Side-chain changes in a minibinder against a STAS domain-containing protein

The starting design was a 78-residue minibinder that rested two helices against its target, a STAS domain-containing protein. All structures and binding outcomes here were computed, and none was measured.

Target sequence: MTFFPTPHDLPECTLLGFPSEIDLSNADVVLVGALDVVDARRDRLRLLVLDLTRTHFMDSQGVRVIAGLRVRLPRPAQLRVAARPEGMASRVLELTGMRRDVPVYDNLAEAIES

Starting binder: MIVLRSADEEKAFTVEPSQLSSDTILRPHDAGAEFIAPMREGSDIILEYGGKTYIAKTKDAARRILFALLLDMLEEQR

A model of the two together, with the target as the first chain:
């Protein structure tokens, strides 16, 4: 997993890579790990980008991780998702309606720069 | 309609298209997982949808197939 440096005009930006597959076997580990990073940043965090561009399988547990992060992310931090437009993660986010709650971008650069 | 059952048992778990919406797809998947959990290890798990039959050799495979079929059913209703 690679963290990008914070852009000059953004106070704090964190990139979290999701695993290639997310289901019941690893959802808790992913959520706890993400919350640990959020907690370590506290008031400094302004943007959290979830990188699902390498995720080729995701079920209801993956959707719950994203929803859980959204609910727990302290304001004013923003949550964004990057997912490949033709990938399963993007399809799951579309069909489950998660796109209404979290912006989803076709790639990391767009998620970071928007 | 999705039908899911153990090859060893008559009782089936079903999902009708009318039970789905984007806000509730997670509940049928959870309910299906709960139905699968007590099945005997090693039992074949049979799923049926759209005139096709899928045979899962593990509980994990069955949960994955169920989720894929739920997505297919939602997409077909759009």
């Amino acid at each position: 997993m690679t963290f990008f440096p914070t852009p000059h005009d953004l106070p704090e930006c964190t990139l979290l890579g999701f695993p290639s597959e997310i289901d019941l076997s690893n959802a808790d580990v992913v959520l706890v790990g993400a919350l640990d990073v959020v907690d370590a940043r506290r008031d400094r965090l302004r943007l959290l980008v979830l990188d699902l561009t390498r995720t080729h399988f995701m079920d209801s547990q993956g959707v719950r991780v994203i929803a859980g992060l959204r609910v727990r992310l302290p304001r004013p931090a923003q949550l964004r998702v990057a997912a490949r437009p033709e990938g399963m993660a993007s399809r799951v986010l579309e069909l489950t309606g998660m796109r209404r709650d979290v912006p989803v971008y076709d790639n990391l650069a767009e998620a970071i720069e928007s | 309609m999705i039908v899911l059952r153990s090859a060893d048992e008559e009782k089936a778990f079903t999902v009708e298209p009318s039970q789905l919406s984007s806000d509730t797809i997670l509940r049928p998947h959870d309910a299906g997982a709960e139905f699968i959990a007590p099945m005997r290890e090693g039992s074949d798990i049979i799923l049926e949808y759209g005139g096709k039959t899928y045979i899962a050799k593990t509980k994990d495979a069955a949960r994955r197939i169920l989720f894929a079929l739920l997505l297919d059913m939602l997409e077909e209703q759009r």

The binder's first helix and the loop before it lay against target Asp59, Ser60, Arg64, Thr96 and Arg100. Its second helix ran from the target's acidic Glu21 and Asp23, past Phe57, to the target helix bearing Met88, Arg91, Val92 and Leu95.

1. Ser22Ala was evaluated first and hurt predicted binding. Binder Ser22, in the loop before the first helix, had rested on target Thr96. The alanine design could not be placed reliably, so a role for the lost hydroxyl was only a guess. The start remained the running best.

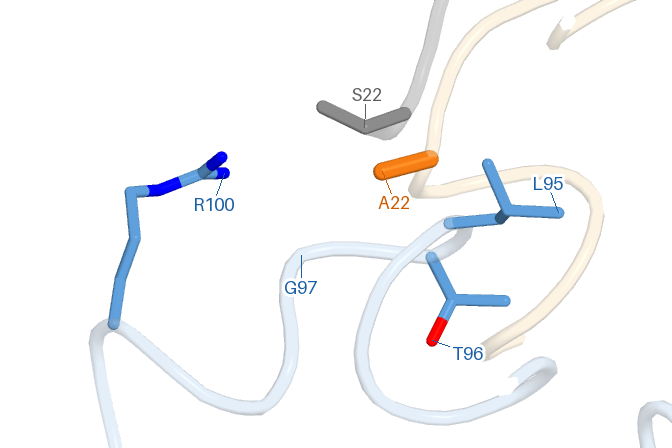
Ser22Ala laid onto the earlier pose, with the old side chain gray, the new one orange, and target Leu95, Thr96, Gly97 and Arg100 blue. Each close-up shows one of several predicted models, with close polar atoms joined by dashes; the discussion ignores those that don't recur across predictions.

2. Carrying Asp60Lys, the binder was predicted to bind better than the running best. The aspartate, on the second helix, had sat near the likewise negative target Asp23. Lysine only grazed target Glu21 and Asp23, so the benefit probably came from relieving repulsion more than from close pairing. The change was kept.

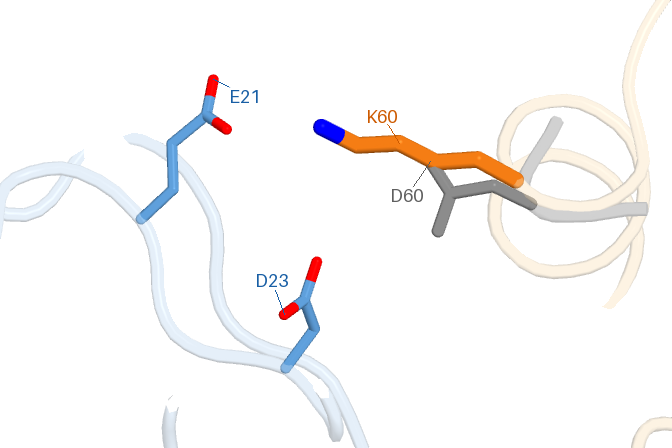
Asp60Lys beside target Glu21 and Asp23.

3. With Ala68Ile, the complex was expected to form more readily. Alanine had made no lasting contact from the second helix, whereas isoleucine reached target Phe57, plausibly covering more of its nonpolar ring. Target Met88 also traded its contact with binder Phe67 for one with Leu71. This became the running best.

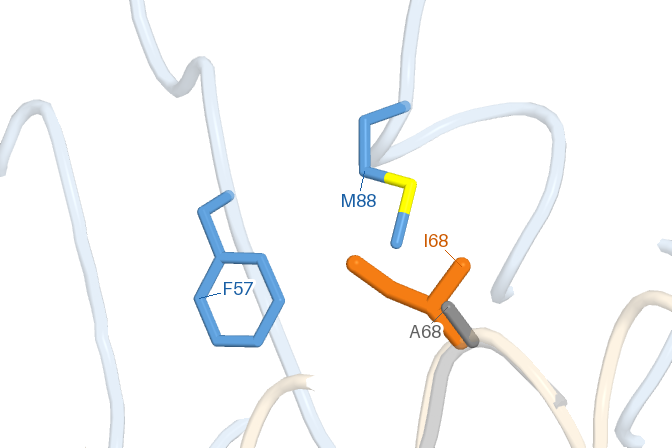
Ala68Ile with target Phe57 and Met88.

4. Glu75Lys hurt computed binding badly and was dropped. Both side chains touched target Leu95 from the second helix, but glutamate's salt bridge with target Arg91 gave way to two neighbouring positive charges, the likely cause. Binder Arg78 also lost its bridge to target Glu94, and binder Leu71 its contact with target Met88.

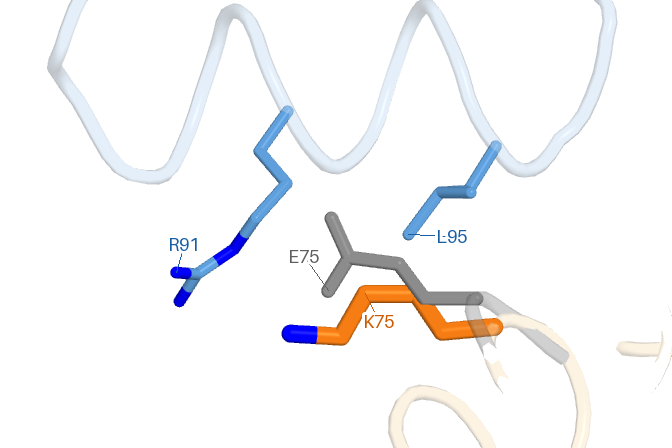
Glu75Lys near target Arg91 and Leu95.

5. A binder bearing Arg27Asp improved on the running best in modelled binding. Arginine had found no steady partner from the first helix, while aspartate paired with target Arg64, suggesting that negative charge suited this spot. Hydrogen bonds also appeared from binder Ser22 to the target Leu95 backbone and from binder Asp30 to target Ser60. The change was carried forward.

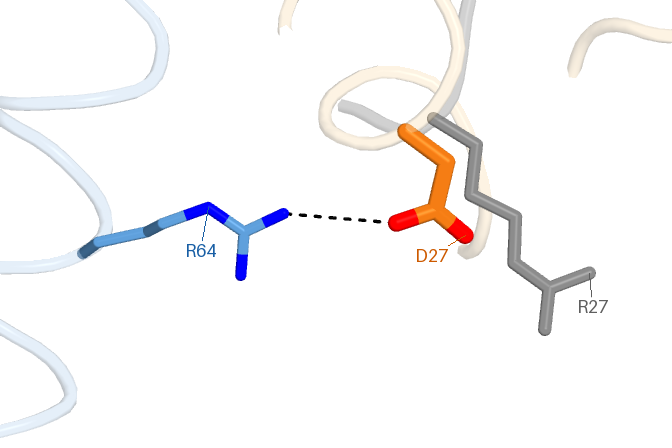
Arg27Asp and target Arg64.

6. After Ala33Val, the complex was predicted to form about as readily as before. Neither residue at this first-helix position consistently touched the target, so the extra bulk apparently had nothing to offer. Alanine stayed.

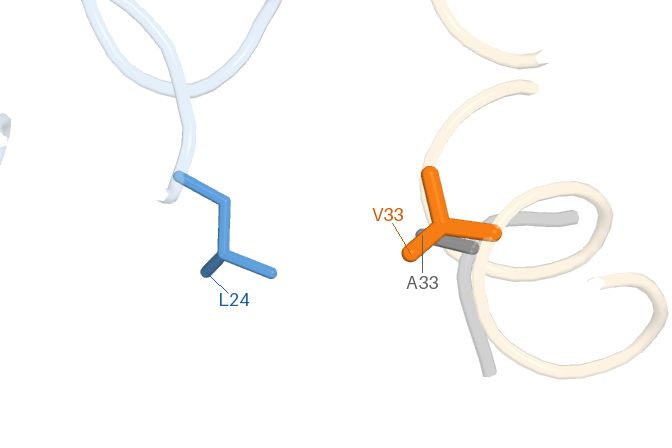
Ala33Val shown with target Leu24.

7. Binding was modelled for Arg64Phe, which hurt it greatly. The binder's own Arg64, on the second helix, had bridged to target Glu21 while lying against target Phe57. Phenylalanine could not supply that charge, and no dependable bound arrangement emerged. The change was discarded.

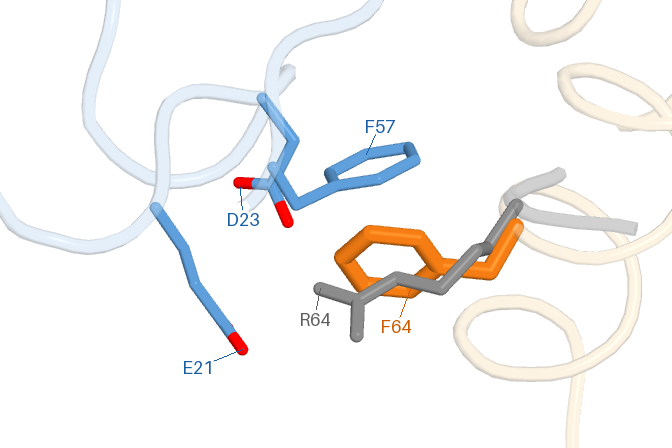
Binder Arg64Phe laid onto the earlier pose, near target Glu21, Asp23 and Phe57.

8. With Arg64Ala instead, the binder fell far below the running best in predicted binding. Alanine held neither target Glu21 nor Phe57, and binder Leu71 lost a contact with target Arg91. A methyl group presumably lacked both the reach and the charge, so arginine stayed.

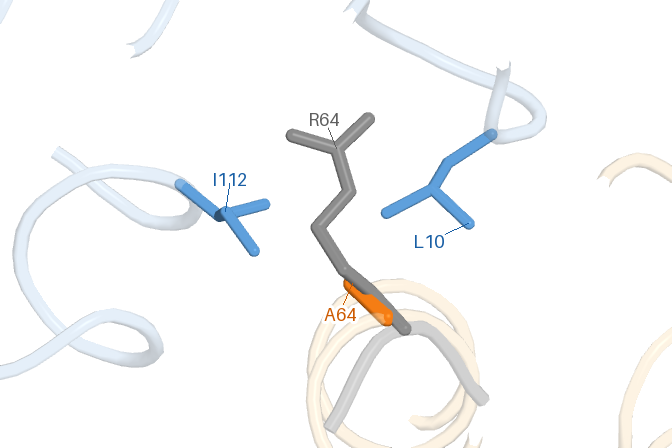
Binder Arg64Ala, with the earlier binder laid onto the new pose and target Leu10 and Ile112 drawn.

9. Given Leu71Tyr, the complex was expected to form far less readily. Leucine had nestled against target Met88, Arg91 and Leu95 from the second helix. A larger ring with a polar tip may not have fitted, though the design's placement was too uncertain to tell. Leucine was retained.

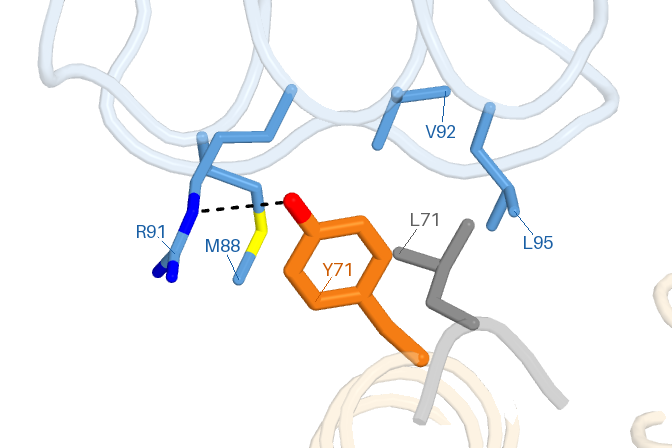
Leu71Tyr with target Met88, Arg91, Val92 and Leu95.

10. Leu26Val hurt computed binding and was set aside. From the first helix, leucine had spanned target Ser60, Val63 and Arg64, but valine reached only Ser60, suggesting it was too short. The bridge from binder Asp27 to target Arg64 disappeared too, as did the hydrogen bond from binder Asp30 to target Ser60.

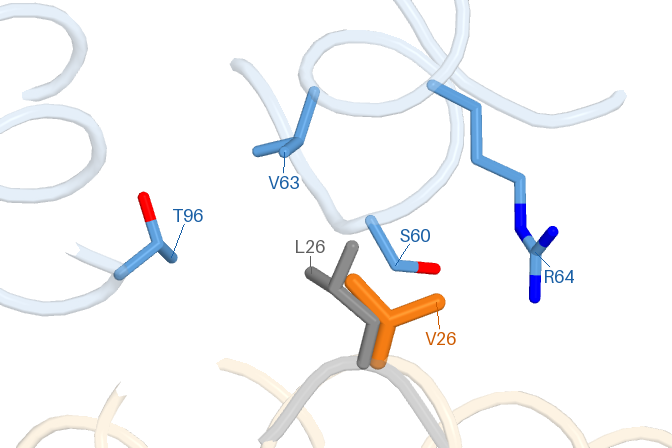
Leu26Val beside target Ser60, Val63, Arg64 and Thr96.

11. Carrying Arg64Gly, the binder was severely impaired in predicted binding relative to the running best. Glycine removed the side chain that had engaged target Glu21 and Phe57, and may also have loosened the helix. No trustworthy placement resulted, and the change was dropped.

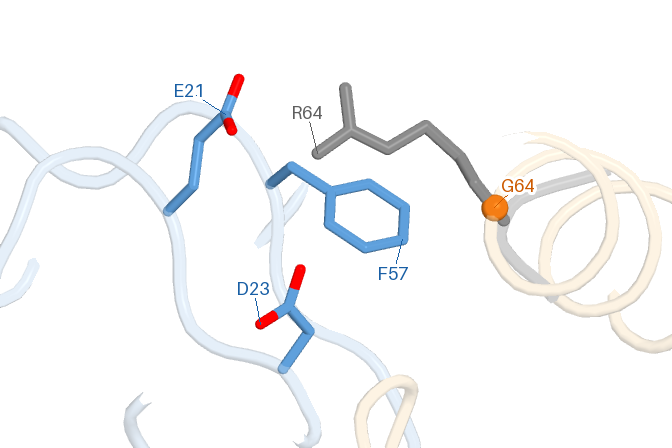
Binder Arg64Gly laid onto the earlier pose, with target Glu21, Asp23 and Phe57.

12. With Phe67Thr, the modelled complex formed much less readily. The ring, on the second helix, had covered target Met58, Asp59, Ser60 and Val92, whereas threonine touched target Phe57 and Asp59. Binder Leu71 picked up target Val92, but binder Asp27 lost its bridge to target Arg64. Threonine probably left the site underfilled and was not kept.

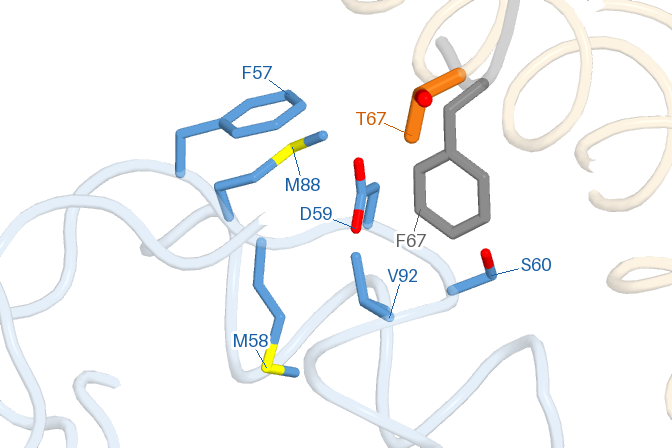
Phe67Thr among target Phe57, Met58, Asp59, Ser60, Met88 and Val92.

13. Binding was also computed for Phe67Arg, which weakened it sharply. The ring's contacts were replaced by no reliably defined interface. Together with threonine, this suggested that the site needed nonpolar bulk, which a long charged chain could not supply. Phenylalanine stayed.

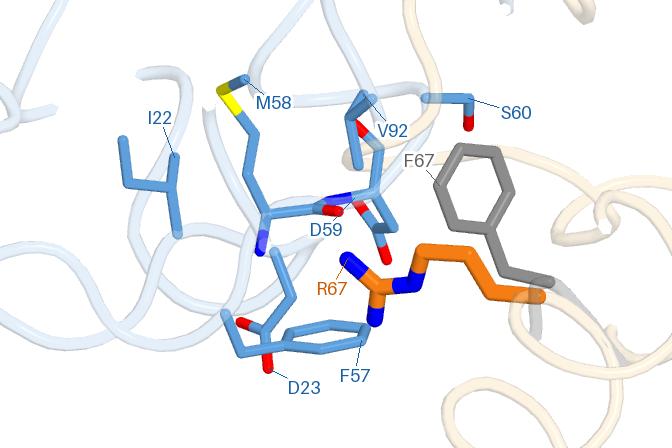
Phe67Arg laid onto the earlier pose, with target Ile22, Asp23, Phe57, Met58, Asp59, Ser60 and Val92.

14. The binder with Ile25Tyr was predicted to bind far worse than the running best. This first-helix position left target Thr96 for target Val63 and Met98. Binder Ser22 lost its backbone hydrogen bond and binder His29 its packing against target Ser60, although binder Arg64 gained a bridge to target Asp23 and binder Phe67 reached target Met88. The bulkier ring seemed to reseat the binder, and it was discarded.

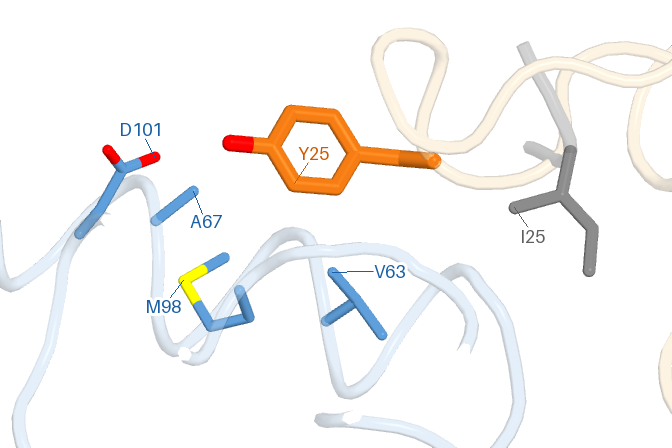
Ile25Tyr, with the earlier binder laid onto the new pose and target Val63, Ala67, Met98 and Asp101 drawn.

15. After Pro28Ile, the complex was expected to form far more readily. Neither residue steadily touched the target, so direct contacts did not explain it. Removing a proline may have regularized the first helix. Elsewhere, binder Leu26 gained target Thr96, and binder Leu71 exchanged target Met88 and Arg91 for Val92. This became the running best.

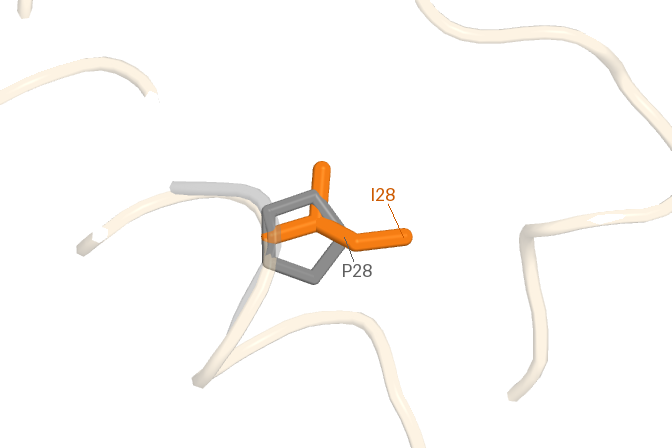
Pro28Ile, with no target residue near enough to draw.

16. Arg78Phe neither clearly helped nor hurt predicted binding. The binder's last residue gave up its salt bridge with target Glu94 but still lay against target Leu95, so that bridge appeared dispensable or offset by the ring's packing. The running best kept arginine.

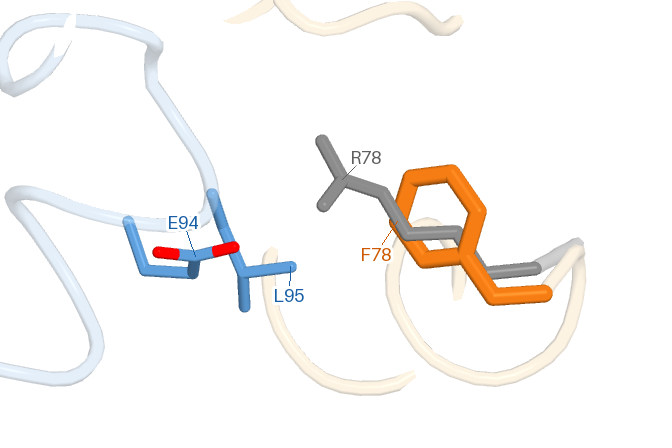
Arg78Phe near target Glu94 and Leu95.

17. Carrying Ser22Ile, the binder roughly matched the running best in computed binding. Isoleucine still touched target Thr96 but lost the hydrogen bond to the target Leu95 backbone. Added packing, including binder Phe67 on target Phe57 and binder Leu71 on target Arg91, may have compensated. Serine stayed.

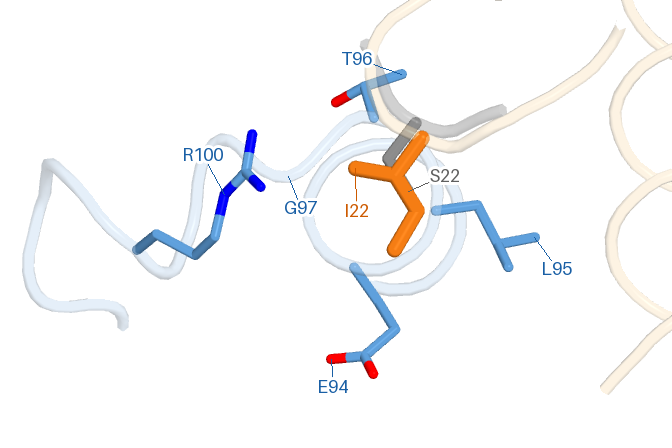
Ser22Ile with target Glu94, Leu95, Thr96, Gly97 and Arg100.

The best overall was design 15, which combined Asp60Lys, Ala68Ile, Arg27Asp and Pro28Ile and was predicted to bind far better than the start. Its interface was modelled with confidence and included a salt bridge from binder Lys60 to target Asp23.

Its sequence: MIVLRSADEEKAFTVEPSQLSSDTILDIHDAGAEFIAPMREGSDIILEYGGKTYIAKTKKAARRILFILLLDMLEEQR

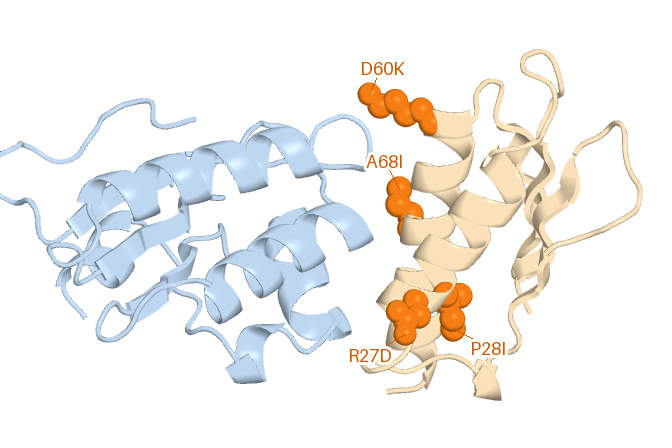
The whole final complex, with the target pale blue, the binder pale orange and the side chains that differ from the start as orange spheres.

For this target, the predictions favored a closely fitted nonpolar centre: binder Ile25 on target Thr96, a full-length Leu26 reaching target Val63, and an aromatic Phe67 between the target's Met58–Ser60 stretch and Val92. Binder Ile68 on target Phe57 and binder Leu71 on target Val92 and Leu95 completed it. Around that centre they favored complementary charges, with binder Lys60 and Arg64 facing target Asp23 and Glu21, and binder Asp27 and Glu75 facing target Arg64 and Arg91. Isoleucine was much preferred to proline at binder position 28, perhaps for helix shape.

On the binder, the predictions argued against like charges facing the target at 60 or 75, tyrosine at 25 or 71, a shorter chain at 26, small polar or charged residues at 67, and every tested replacement of Arg64. Position 22 accepted isoleucine but not alanine, while valine at 33 and phenylalanine at 78 made little predicted difference.